Interviewer: The starting design is a 63-residue minibinder against the bacterial antitoxin HipB.

Starting design: MFSEEEKEELFRRFKRALRREMGPDASKAISFLESLDEESKIEFVAFILEVMERRERNRRRRQ

Target: MDYLISILPQLGMSLQITRKMLGLTQREAGERVGLLPKTISALENHPASCSIESLFKYLSALELDIVLRPRKEAYNHMLEEASIAISDSQKPENVGE

In silico complex, binder last:
Amino acid sequence: MDYLISILPQLGMSLQITRKMLGLTQREAGERVGLLPKTISALENHPASCSIESLFKYLSALELDIVLRPRKEAYNHMLEEASIAISDSQKPENVGE
Amino acid sequence: MFSEEEKEELFRRFKRALRREMGPDASKAISFLESLDEESKIEFVAFILEVMERRERNRRRRQ
Repeated sequence: MDYLISILPQLGMSLQITRKMLGLTQREAGERVGLLPKTISALENHPASCSIESLFKYLSALELDIVLRPRKEAYNHMLEEASIAISDSQKPENVGE
Repeated sequence: MFSEEEKEELFRRFKRALRREMGPDASKAISFLESLDEESKIEFVAFILEVMERRERNRRRRQ
């Protein structure tokens, strides 16, 4: 099941909870991918100050992936507008249509 | 779709698991959970339950 993260504080807290539920200390998680415990702490508590490289390493340590997904409402609204413009009404999006 | 009673029971069980696994840090995690809208709460709970299942599976393989 995918969990949507919209802002950086959600990312940091989600990483910390995931690590703890896996039963890992910051040191143990960092050792998997060559990150110092202080880097793990920074990713969990103030991720805005951390590199994307360290984020990707930490995700790997937790066996997590990044997925790029268009937001459903914006995507469906954009398709609906394009369909109206081309008069292609036979392909309605079922979220509120 | 879960009934309201089923959702409330799910969230109670999950908060208990957070307290059990995180100890003193659980209050911060519970505050985080309660800051999410209902859909995001369900998604987060399902995500963490999958994480816990991976942990249990990995523990068995190492033994």

How does the binder sit?

Designer: The structures and binding effects described here are all inferred by computation, not observed. The binder's three helices meet a largely nonpolar surface. Helix 1 rests on HipB's I17, K20 and M21, and helix 2 covers its Q10, M13 and I17. Helix 3 runs from the target's M1 and Y3 to its L22 and E63.

Interviewer: How does the candidate with binder mutations F32Y/I48L fare?

Designer: It is computed to be unfavorable against the start. On helix 2, Y32 gains a hydrogen bond to target Y3 but leaves target I17. On helix 3, L48 keeps target I17 and T18 but loses M21. Either loss of nonpolar packing could be responsible.

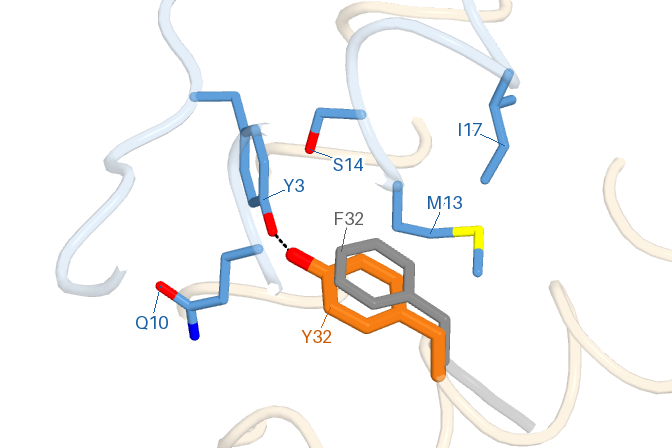
F32Y, with the old side chain in gray, the new one in orange, and target Y3, Q10, M13, S14 and I17 in blue. Dashes in these pictures mark polar contacts in a single prediction; the text follows the consensus of the predictions, so the two can differ.

Interviewer: What about F44A/M52Q, both on helix 3?

Designer: That pair is computed to be about neutral, so the start stays. A44 still touches target Y3 but no longer reaches S14 or I17, while Q52 lies against target M21 as methionine does. The contacts don't explain why removing the ring is tolerated.

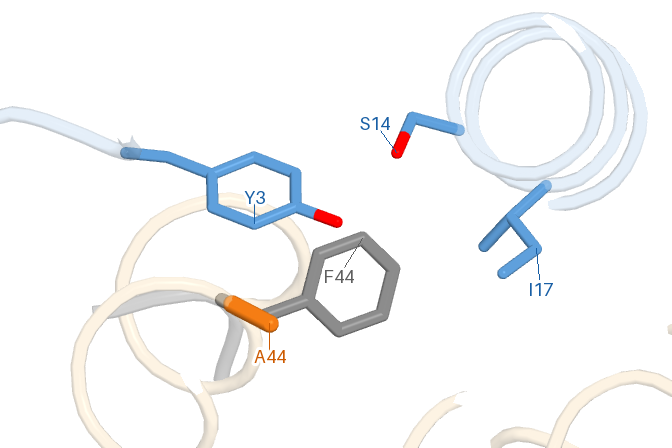
F44A beside target Y3, S14 and I17.

Interviewer: And A29Y/V51I?

Designer: This candidate is computed to be favorable and becomes the best design so far. On helix 2, alanine touches only target I17, whereas tyrosine spans HipB's M13, Q16, I17 and K20, hydrogen bonding to Q16 and K20. On helix 3, I51 retains valine's contacts with target T18 and L22. A ring with a polar tip plausibly suits that mixed surface on HipB, though the two mutations share the credit.

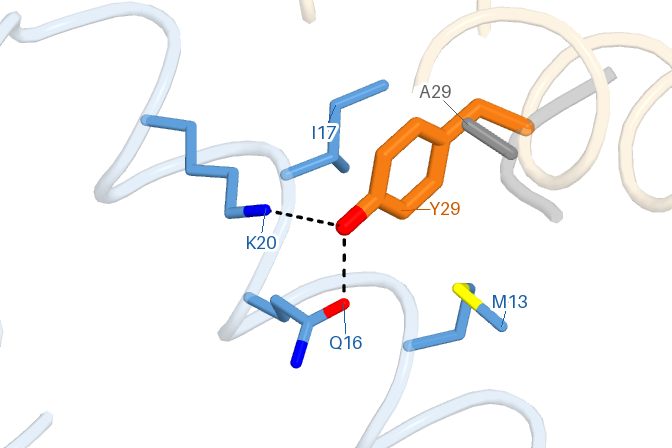
A29Y with target M13, Q16, I17 and K20.

Interviewer: What does adding E43N do?

Designer: It is computed to be unfavorable. This helix 3 position stays against target M1, D2 and Y3, but its hydrogen bond moves from the backbone of target L4 to that of D2. Glutamate's reach may fit HipB's N-terminal segment better.

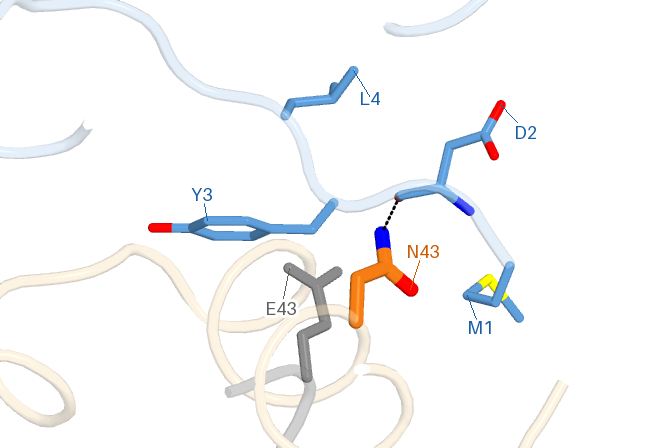
E43N alongside target M1, D2, Y3 and L4.

Interviewer: How about I48K?

Designer: Lysine there is computed to be strongly unfavorable. In the best design so far, I48 nestles against target I17 and M21, while the variant has no reliably predicted placement. Burying a charge among those nonpolar groups is probably costly.

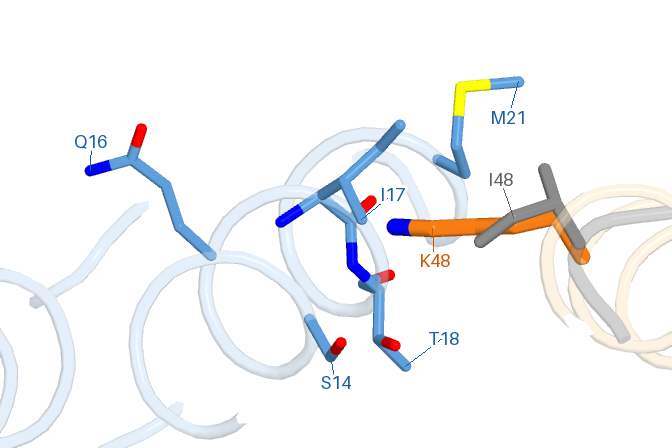
I48K laid onto the earlier design's pose, with target S14, Q16, I17, T18 and M21.

Interviewer: And I48F at the same position?

Designer: It too is computed to be strongly unfavorable. The ring touches target I17 and T18 but gives up M21, as leucine does, and binder L18 loses target I17. This suggests that the site depends on shape as well as nonpolar character.

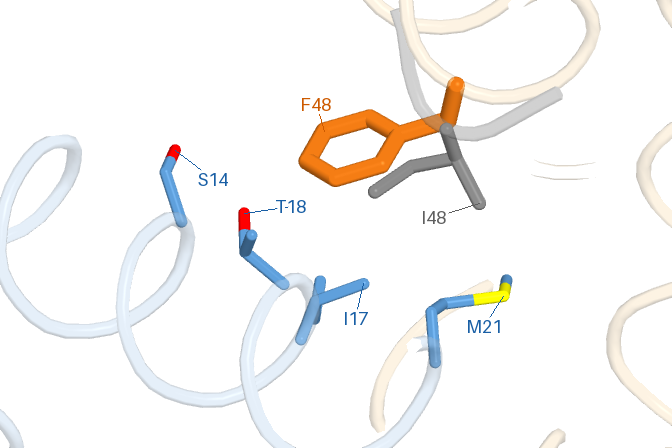
I48F among target S14, I17, T18 and M21.

Interviewer: Where does Y29M/E43D land?

Designer: Against the best design so far, it is computed to be unfavorable. M29 keeps only target I17, without tyrosine's hydrogen bonds. The shorter D43 preserves the charge but loses target D2 and the bond to the L4 backbone. Both may contribute.

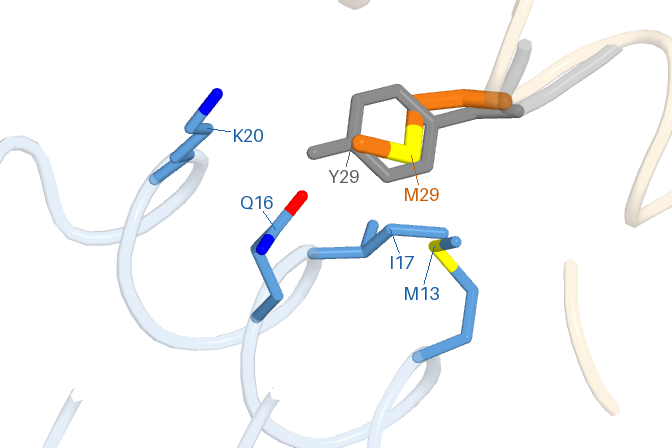
Y29M with target M13, Q16, I17 and K20.

Interviewer: What happens with I48D?

Designer: The mutation is computed to be strongly unfavorable. Isoleucine's packing on target I17 and M21 gives way to an uncertain binding arrangement. Like lysine, aspartate would presumably have to shed water with little compensation from this surface.

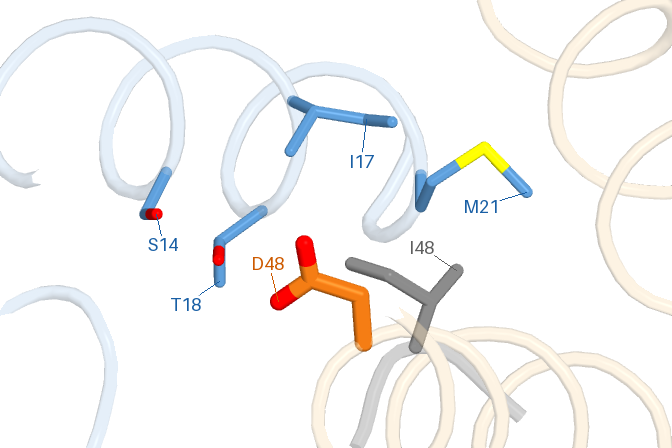
I48D superimposed on the earlier design's pose, near target S14, I17, T18 and M21.

Interviewer: And Y29M/A46L?

Designer: Together they are computed to be strongly unfavorable. M29 again shrinks tyrosine's footprint to target I17, while L46 on helix 3 presses on target M1, which alanine only grazes. That added contact doesn't explain why this candidate falls further than Y29M/E43D.

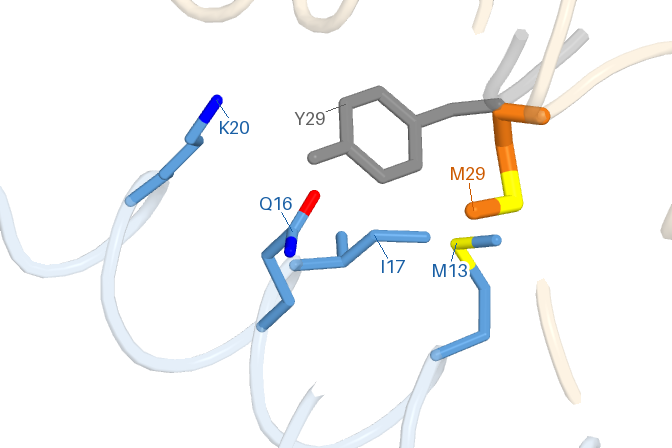
Y29M facing target M13, Q16, I17 and K20.

Interviewer: How does E43R/I51F compare?

Designer: It is computed to be strongly unfavorable. R43 reverses the charge and bonds to the backbone of target D2 instead of L4. F51 still meets target T18 and L22, but binder R54 loses its bond to the target's E63 backbone. The charge, the bulkier ring or both could be at fault.

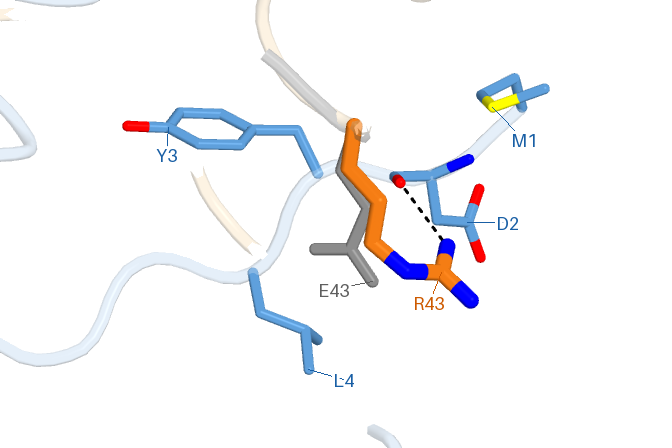
E43R beside target M1, D2, Y3 and L4.

Interviewer: What about F44V?

Designer: Valine is computed to be strongly unfavorable. F44 lies across target Y3 and I17, and the variant cannot be placed with confidence. Losing the ring is an incomplete explanation, since F44A/M52Q is tolerated in the starting design. Valine's poorer fit to helices, or the different surrounding sequence, may matter.

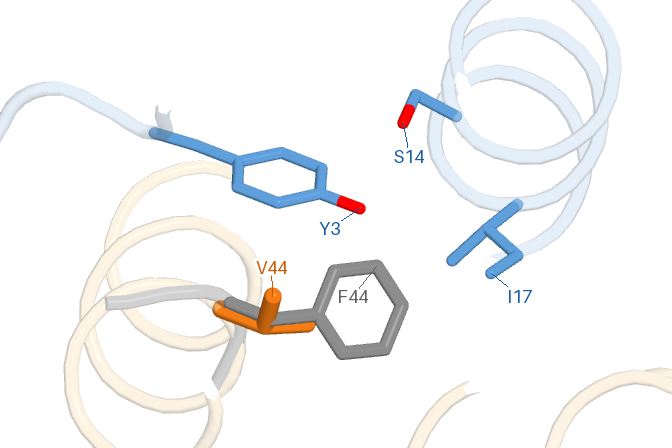
F44V with target Y3, S14 and I17.

Interviewer: And the candidate Y29L/R55Y?

Designer: That combination is computed to be strongly unfavorable. It removes Y29, which bonds to target Q16 and K20, and helix 3's R55, which bonds to the target's M21 backbone. No dependable pose emerges, and this candidate alone cannot separate the two effects.

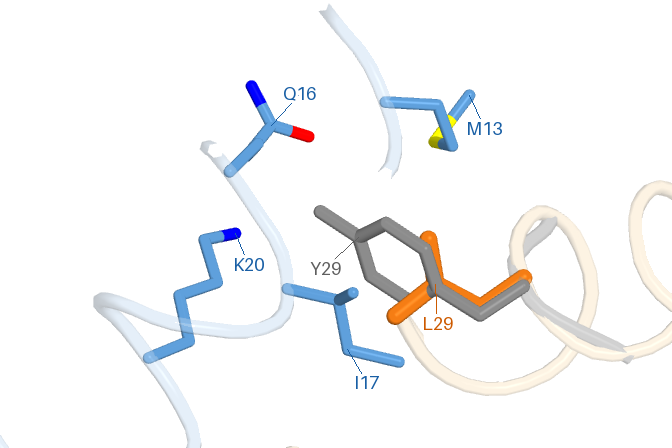
Y29L laid onto the earlier design's pose, with target M13, Q16, I17 and K20.

Interviewer: What does I51K give?

Designer: A change computed to be strongly unfavorable. I51 covers target T18 and L22, and with lysine the binder's placement is unresolved. A charged tip probably suits that patch poorly compared with valine or isoleucine.

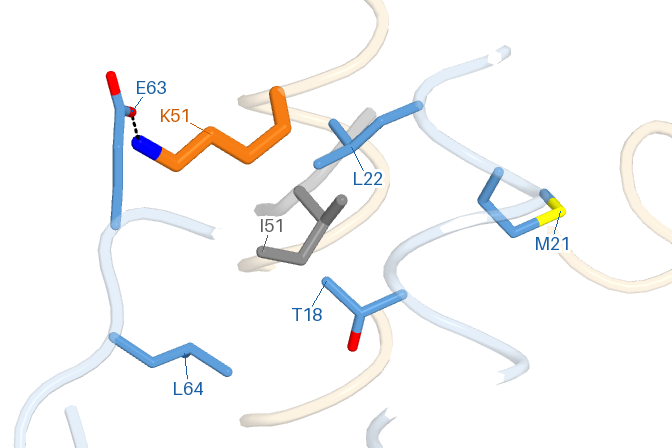
I51K near target T18, M21, L22, E63 and L64.

Interviewer: And R55Y by itself?

Designer: Alone, it is computed to be favorable, and it joins A29Y/V51I in the best design so far. Tyrosine gives up arginine's bond to the target's M21 backbone but stays on target L22, where a ring may fit better. Some contacts elsewhere lapse, including Y29's bond to target K20, while binder F32, F44 and I48 regain target I17, S14 and T18, respectively. This points to Y29L, alone or in combination, as the problem in Y29L/R55Y.

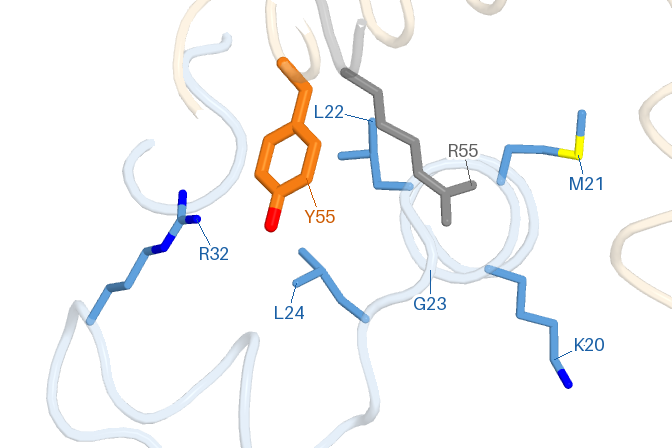
R55Y with target K20, M21, L22, G23, L24 and R32.

Interviewer: How about E4K/A17K, on helix 1?

Designer: The pair is computed to be favorable, and both mutations are carried forward. Binder position 4 has no lasting contact with HipB either way. K17 leans on target M21, which alanine merely brushes, presumably using its hydrocarbon stem. The binder also becomes more positive, so packing and charge effects cannot be separated.

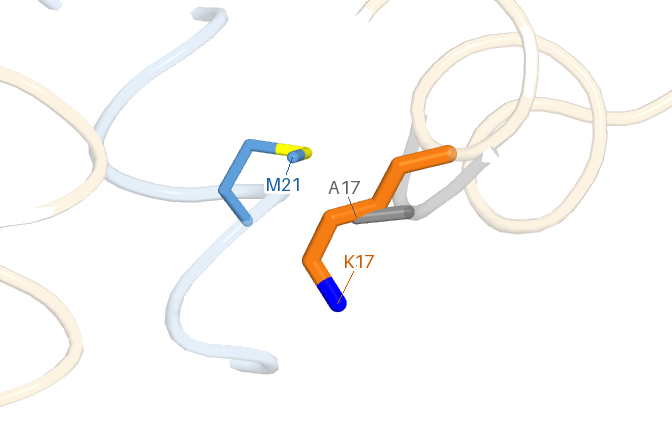
A17K beside target M21.

Interviewer: And M22Q/E43R?

Designer: This candidate is computed to be strongly unfavorable. On helix 1, M22 covers target I17, K20 and M21, whereas glutamine keeps only K20, adding a bond to its backbone. R43 loses target Y3 and trades the L4 backbone bond for one to D2. Lost packing at either site could outweigh the new bonds.

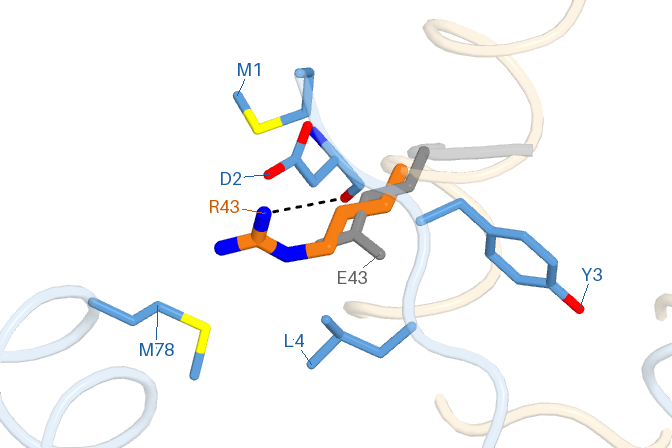
E43R with target M1, D2, Y3, L4 and M78.

Interviewer: Which design is best overall?

Designer: The one carrying E4K/A17K/A29Y/V51I/R55Y, computed to be far more favorable than the start, with a confidently predicted interface.

Its sequence: MFSKEEKEELFRRFKRKLRREMGPDASKYISFLESLDEESKIEFVAFILEIMERYERNRRRRQ

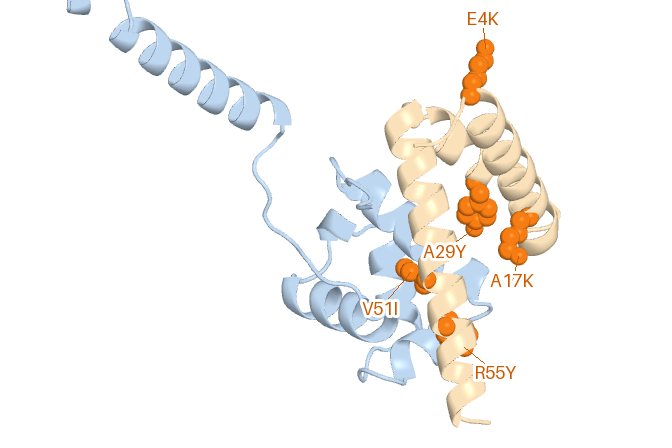
The whole final complex, with HipB in pale blue, the binder in pale orange and side chains that differ from the start as orange spheres.

Interviewer: So what does HipB want from a binder?

Designer: The predictions favor well-fitted nonpolar cover over target I17, T18, M21 and L22, supplied by binder M22, F32, F44, I48 and I51, with tyrosine at 55. Around that core, they favor designs with tyrosine at 29, packing broadly while bonding to target Q16, and glutamate at 43, reaching the target's L4 backbone. Lysines at binder positions 4 and 17 are favored as a pair.

They disfavor either charge or phenylalanine at 48, lysine at 51, valine at 44 and asparagine at 43. Replacing binder Y29 or M22, or putting arginine or aspartate at 43, also looks risky, though that evidence comes only from paired mutations.